# Mutations in a minibinder designed against human RPABC3

Target sequence: AGILFEDIFDVKDIDPEGKKFDRVSRLHCESESFKMDLILDVNIQIYPVDLGDKFRLVIASTLYEDGTLDDGEYNPTDDRPSRADQFEYVMYGKVYRIEGDETSTEAATRLSAYVSYGGLLMRLQGDANNLHGFEVDSRVYLLMKKLAF

Starting binder sequence: GKEYYKEFKEFLLENKDKFSEEELEEIMKKADPNNAEAFFEALEIAFGGEDLTEEEFFKLADIGRMFIDELSDEDLKKLFAKNLIFKKFLKNQ

Predicted structure:
Amino acid sequence: AGILFEDIFDVKDIDPEGKKFDRVSRLHCESESFKMDLILDVNIQIYPVDLGDKFRLVIASTLYEDGTLDDGEYNPTDDRPSRADQFEYVMYGKVYRIEGDETSTEAATRLSAYVSYGGLLMRLQGDANNLHGFEVDSRVYLLMKKLAF
Amino acid sequence: GKEYYKEFKEFLLENKDKFSEEELEEIMKKADPNNAEAFFEALEIAFGGEDLTEEEFFKLADIGRMFIDELSDEDLKKLFAKNLIFKKFLKNQ
């Protein structure tokens, strides 16, 4: 409840467009299991990421583990269980666009979801069945944890 | 000067038809190279432009990365504490 997307990703390339920025890297990642493609901007001054890293990614509508809706306000003194407690890097953002043919009845339709976390971009692309929880103008949390190995 | 600001203004000029007059007025009021929080808000409004292409989304994100690179460490910390949540890293600093 409250989880919109969850997968494990491999970092396949970093900043392949040739531009390098000091504080933010653009990761190009592929999922191991569902052939999802991910482009993700990450603040590497806070959360260093290297080529070949694997990480768990969760996109959620609420940080409460029971799925109770929240209003997007962060309270660092709240002792209630939070989804963020299991992760190392958290961003809060808004879904700006879902691209694809939503009128298609084809089972293998691919969609792209575009999210901005305060200007840091995510493009999550893959089978529409894996992206059905995303809605334009909704607010989402991105939760990330690098995996050992 | 501020390369992110020049790039942002060029983006807006090239894409004026993607925004209402009201949106453009708000963006231009907030697009201030001397006020990081206001510029961040202007950028967020620009992401909401109508019918932006993938290339245009990535261009805005590049402007965002330029903006973040040019912030002082103090302004960056304030911006991230207010508008982005890095719960575990922020508590460990």

The target was human RPABC3, a subunit shared by RNA polymerases I, II and III. The site consisted mostly of β-strands and their adjoining loops. Helices 3 and 4 of the 93-residue binder lay across the strands, near target Tyr96, Tyr114 and Leu121, and helix 4 ended at the target loop containing Phe21, Asp22 and Arg23. Helix 5 and the following loop reached target Asn43, Ile46 and Val90.

All structures were computer models, and effects on binding were predicted from their interfaces, not measured. Each variant was made from the best design so far, called the parent.

## Leu76 to Asp

Mutating binder Leu76 to Asp was predicted to impair binding slightly, and the parent was kept. In helix 5, the leucine had rested against target Arg23. The aspartate stayed against that arginine and formed a salt bridge with it, while binder Glu44 lost its bridge to target Arg139. The new charge pair may not have repaid the cost of stripping water from a carboxylate.

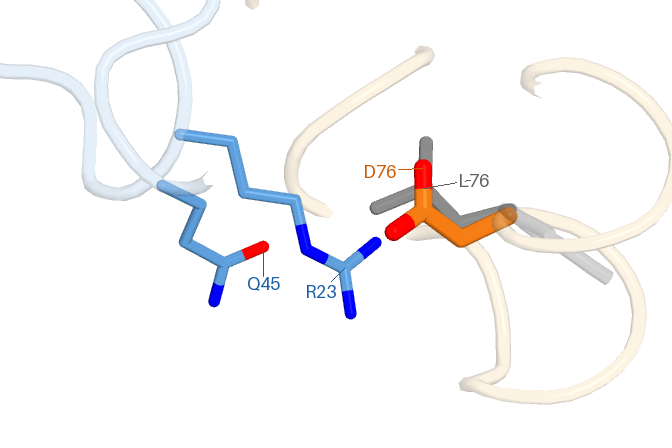
Binder Leu76 to Asp, with the old side chain in gray, the new one in orange, and target Arg23 and Gln45 in blue. Only one of the repeated predictions is pictured each time, with dashes for its possible hydrogen bonds; the text goes by what most predictions agree on, which may be fewer bonds.

## Glu54 to Gln and Leu76 to Trp

With binder Glu54 changed to Gln and Leu76 to Trp, predicted affinity was slightly lower, so neither mutation was retained. In helix 4, the glutamine preserved a hydrogen bond to target Tyr114 but replaced the salt bridge to target Arg123 with a hydrogen bond. The tryptophan reached beyond target Arg23 to Asn43 and Ile46. Either the lost charge or the added bulk could have been responsible.

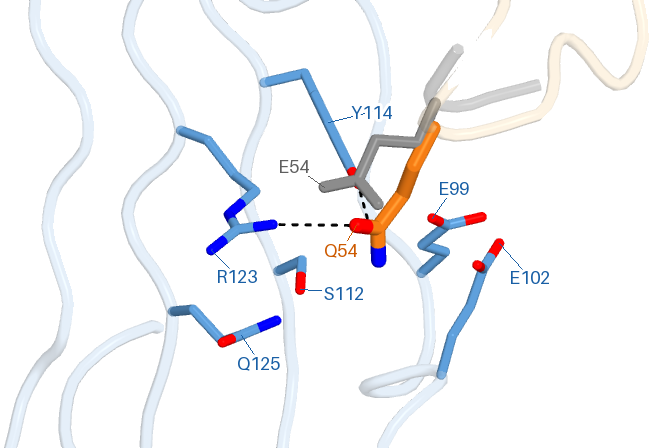
Binder Glu54 to Gln, near target Glu102, Tyr114 and Arg123.

## Phe89 to Tyr

Replacing binder Phe89 with Tyr left predicted affinity about the same, and the parent stood. Both rings lay against target Ile46 from helix 6, and the tyrosine also hydrogen-bonded to that residue's backbone. Losses elsewhere, including the hydrogen bond from binder Glu54 to target Tyr114, may have offset this gain.

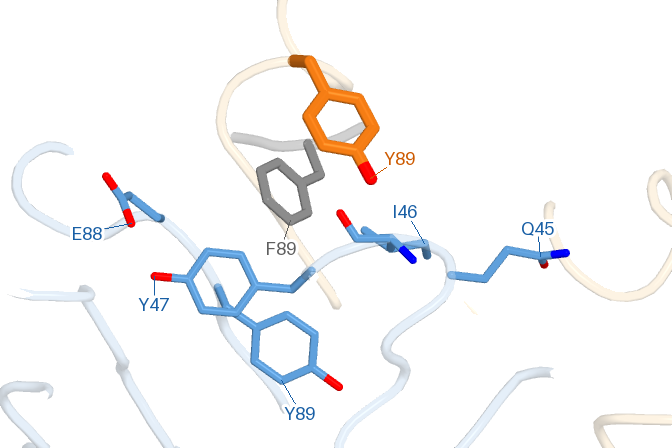
Binder Phe89 to Tyr, beside target Gln45, Ile46 and Tyr47.

## Phe80 to Tyr

The binder mutation Phe80 to Tyr was predicted to improve binding, and this variant became the parent. The phenylalanine, in helix 5, had packed against target Asn43 and Ile46, whereas the tyrosine hydrogen-bonded to Asn43. A side chain with a polar tip plausibly suited the neighboring amide better than a bare ring did. Binder Gly49 also gained a backbone hydrogen bond to target Arg97.

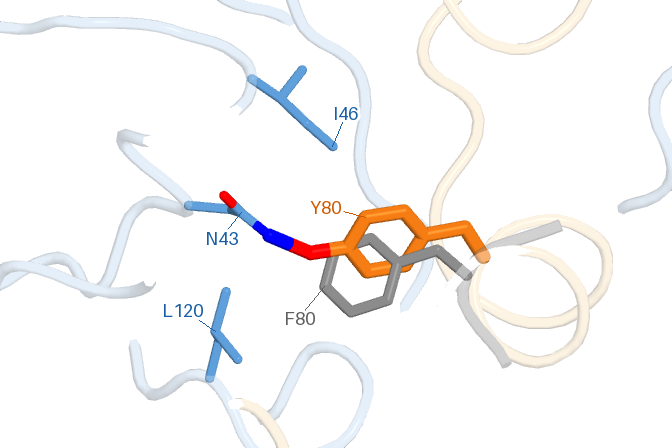
Binder Phe80 to Tyr, with target Asn43, Ile46 and Leu120.

## Leu84 to Asn

Predicted binding was essentially unchanged when binder Leu84 became Asn, and the mutation was dropped. The leucine, in the loop after helix 5, had only grazed target Val90, Met91 and Tyr92. Asn84 formed hydrogen bonds with the backbone of target Gly72, Tyr74 and Tyr92, while binder Arg65 lost its salt bridge to target Asp15. The new bonds may have done little more than replace bonds to water.

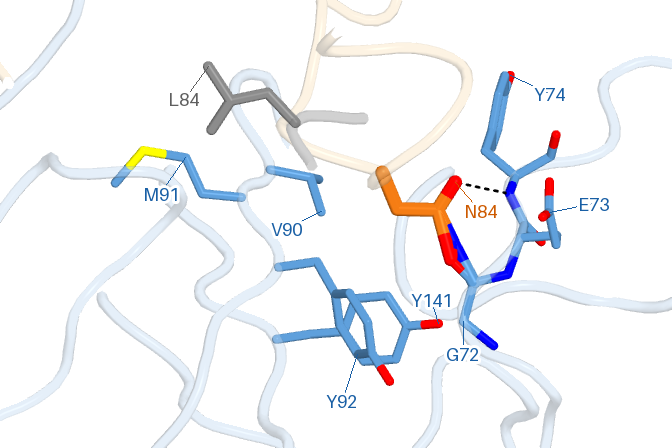
Binder Leu84 to Asn, among target Gly72, Glu73, Tyr74 and Tyr92.

## Tyr80 to Arg and Asn83 to Val

Changing binder Tyr80 to Arg together with Asn83 to Val made little difference to predicted affinity, so the parent kept Tyr80. Both positions lay in helix 5. The arginine gave up the hydrogen bond to target Asn43 and found no lasting partner, while position 83 remained at the fringe of target Tyr92. That hydrogen bond thus appeared dispensable, although the valine or new packing by binder Phe57 and Phe58 could have masked its loss.

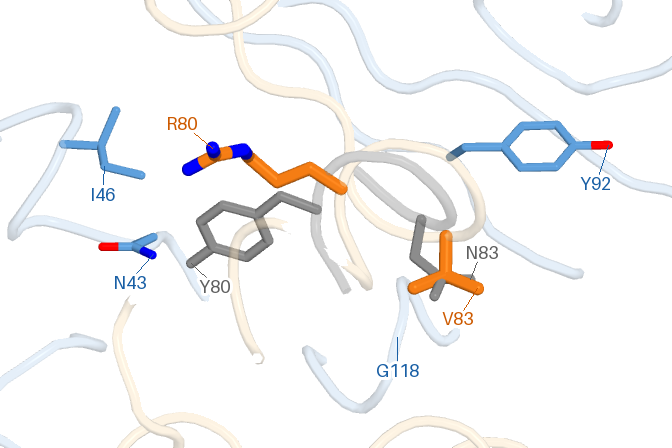
Binder Tyr80 to Arg and Asn83 to Val, with target Asn43, Ile46, Tyr92 and Gly118.

## Phe40 to Val and Ile85 to Val

Predicted affinity was slightly higher with binder Phe40 and Ile85 both mutated to Val, and the pair was carried forward. In helix 3, Val40 largely withdrew from target Gly118, which the phenylalanine had covered. In the loop, Val85 settled against target Val90 and Met91, which the parent's isoleucine had only brushed. A closer fit of the loop may have helped, but neither mutation was tested alone.

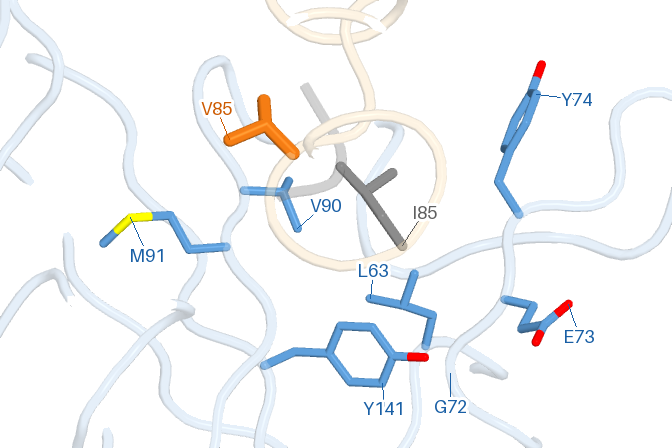
Binder Ile85 to Val, near target Tyr74, Val90 and Met91.

## Asp69 to Ser

Substituting Ser for binder Asp69 was predicted to impair binding, and the aspartate was retained. At the end of helix 4, it had packed against target Phe21 and Asp22 and hydrogen-bonded to the backbone of Asp22 and Arg23. Serine kept only the bond to Arg23. The carboxylate's fit to this target loop apparently outweighed any repulsion from the like charge on Asp22.

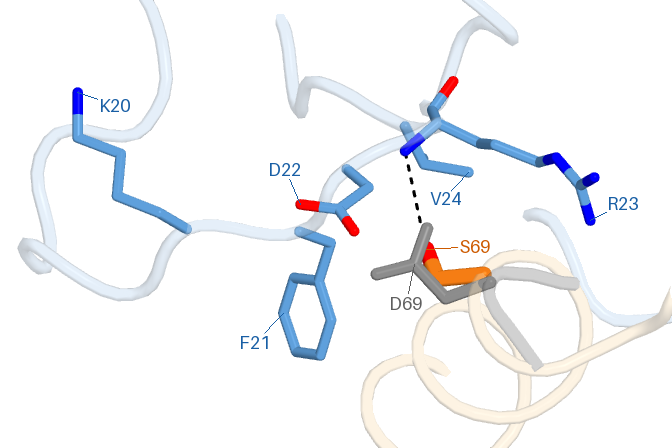
Binder Asp69 to Ser, beside target Phe21, Asp22 and Arg23.

## Ala61 to Phe

The variant with binder Ala61 mutated to Phe roughly matched the parent in predicted affinity and was not adopted. The alanine in helix 4 had touched target Leu121, and the ring extended this to Val115, Ser116, Gly119 and Leu120. However, the binder shifted on the target, and its Glu54 lost the polar links to target Tyr114 and Arg123. Making room for the ring seemed to trade existing contacts for new ones.

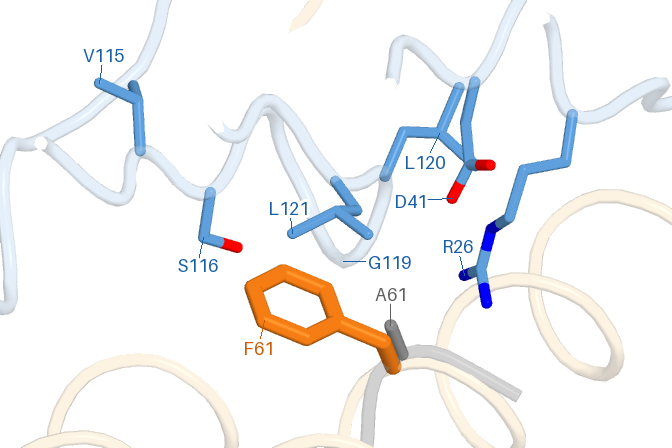
Binder Ala61 to Phe, with target Val115, Ser116, Gly119, Leu120 and Leu121.

## Ile68 to Val

Shortening binder Ile68 to Val probably lowered predicted affinity, and the parent was kept. This helix 4 position retained its backbone hydrogen bond to target Arg23 and its packing against Arg23 and Val24, and the valine also touched target Leu120. These local contacts did not explain the result. Farther away, binder Leu84 lost its backbone hydrogen bond with target Tyr92.

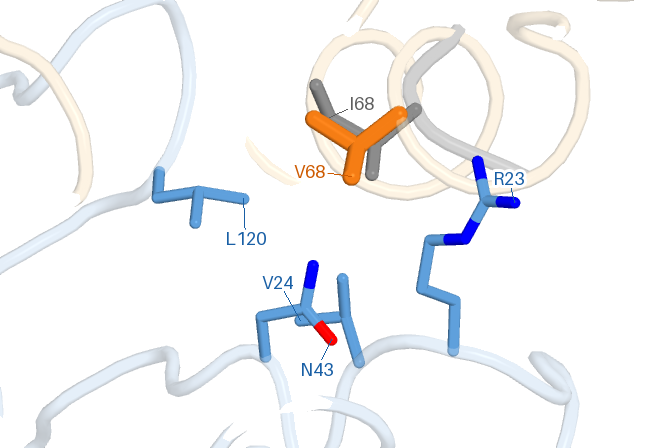
Binder Ile68 to Val, near target Arg23, Val24 and Leu120.

## Phe89 to Lys

Mutating binder Phe89 to Lys had no clear effect on predicted binding, so the phenylalanine remained. In this parent the ring made only glancing contact with target Tyr89, and the lysine was similarly loose beside target Tyr47 and Glu88. No salt bridge formed with that glutamate. Together with the earlier tyrosine variant, this suggested a peripheral, tolerant position.

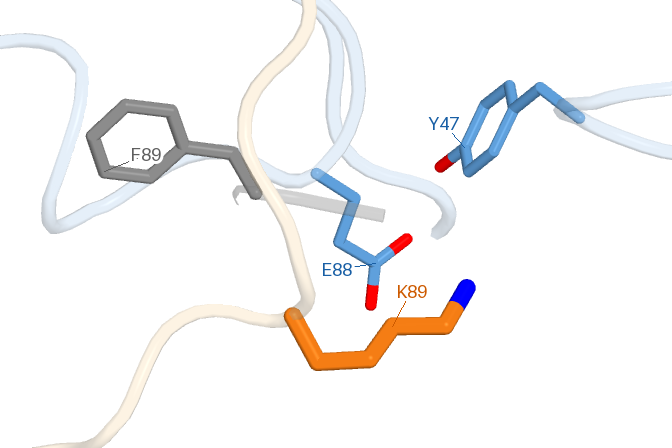
Binder Phe89 to Lys, with the parent overlaid on the new pose near target Tyr47 and Glu88.

## Leu84 to Asn in the Val40/Val85 parent

Binder Leu84 to Asn again left predicted affinity about level and was not kept. Here the leucine had formed backbone hydrogen bonds with target Met91 and Tyr92 and leaned on Tyr117 and Gly118. The asparagine instead bonded to the backbone of target Gly72 and lay against Tyr74. Binder Val85 took over the backbone bond to target Tyr92, suggesting that the loop could rearrange at little cost.

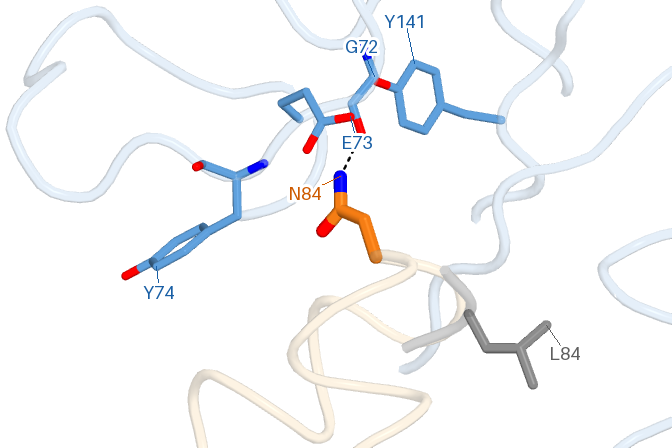
Binder Leu84 to Asn, with the parent superimposed on the new pose beside target Gly72, Glu73 and Tyr74.

## Leu84 to Ile

Exchanging binder Leu84 for Ile was predicted to be about neutral, leaving the parent in place. The isoleucine gave up the leucine's contacts and nestled against target Leu63, Tyr92 and Tyr141, while binder Val85 picked up the backbone bond to target Met91. Polar and nonpolar residues at position 84 thus seemed to find different but comparable arrangements.

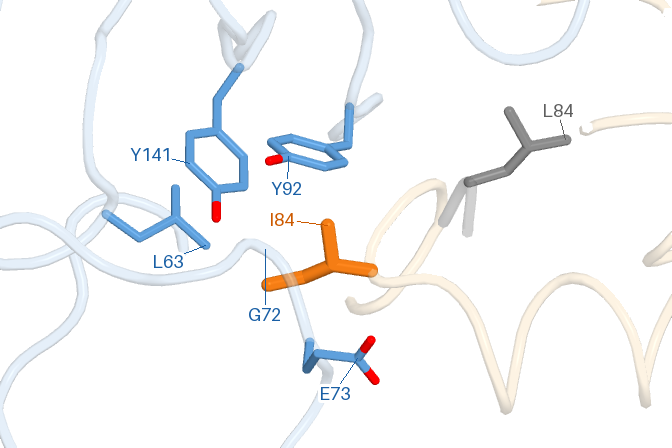
Binder Leu84 to Ile, with the parent overlaid on the new pose among target Leu63, Tyr92 and Tyr141.

## Leu52 to Phe

Predicted affinity was higher after binder Leu52 was mutated to Phe, and the mutation was kept. In the loop between helices 3 and 4, both residues made the same backbone hydrogen bond to target Arg97, so direct contacts did not account for the gain. Elsewhere, binder Asp62 gained a salt bridge to target Lys19, and binder Arg65 a hydrogen bond to the backbone of target Val24. The ring may have acted indirectly, by adjusting how helix 4 sat.

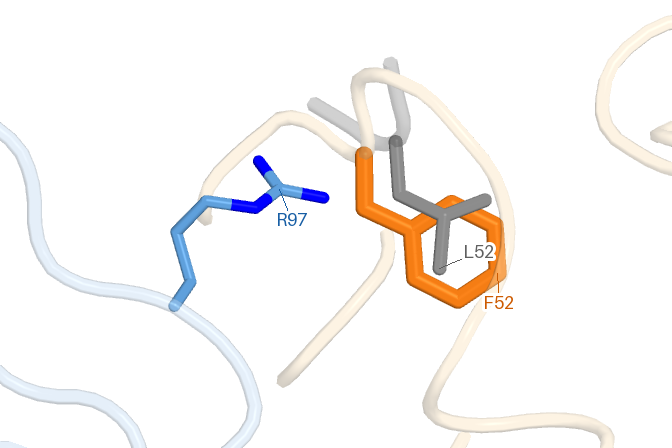
Binder Leu52 to Phe, beside target Arg97.

## The final design and the target's preferences

Final binder sequence: GKEYYKEFKEFLLENKDKFSEEELEEIMKKADPNNAEAFVEALEIAFGGEDFTEEEFFKLADIGRMFIDELSDEDLKKLYAKNLVFKKFLKNQ

The best design combined Phe40 to Val, Leu52 to Phe, Phe80 to Tyr and Ile85 to Val. Its predicted binding was far better than that of the starting design, and its interface was modelled with confidence.

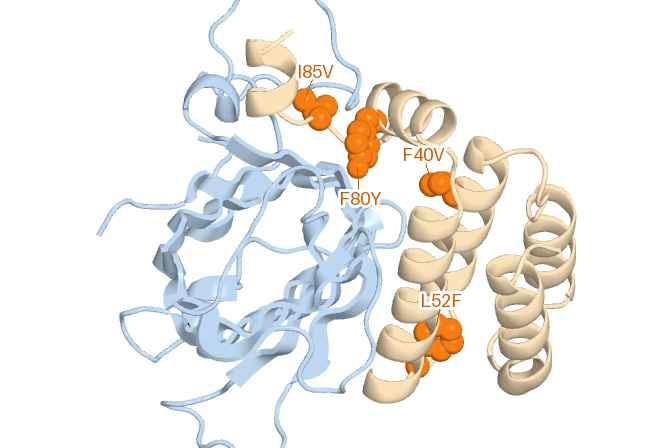
The final complex, with the target in pale blue, the binder in pale orange, and side chains that differ from the start as orange spheres.

The predictions favored a nonpolar center flanked by well-placed polar groups. Binder Phe47, Phe57 and Phe58, which were never varied, covered the target strands around Tyr96, Tyr114, Ile39 and Leu121. Around them, binder Glu44, Glu54, Asp62 and Asp73 paired with target Arg139, Arg123, Arg26 and Arg23, respectively.

At the target loop around Arg23, the models preferred binder Asp69, whose carboxylate could engage the backbone, along with aliphatic Leu76 and probably Ile68. They also favored a polar-tipped tyrosine over phenylalanine at binder position 80, an aromatic ring at 52 and, slightly, the valine pair at 40 and 85.

The predictions argued against serine at binder position 69, probably against valine at 68, and mildly against aspartate at 76 or the combination of Gln54 and Trp76. Extra bulk at 61 and the substitutions at 84 and 89 brought no predicted benefit, even when they added contacts.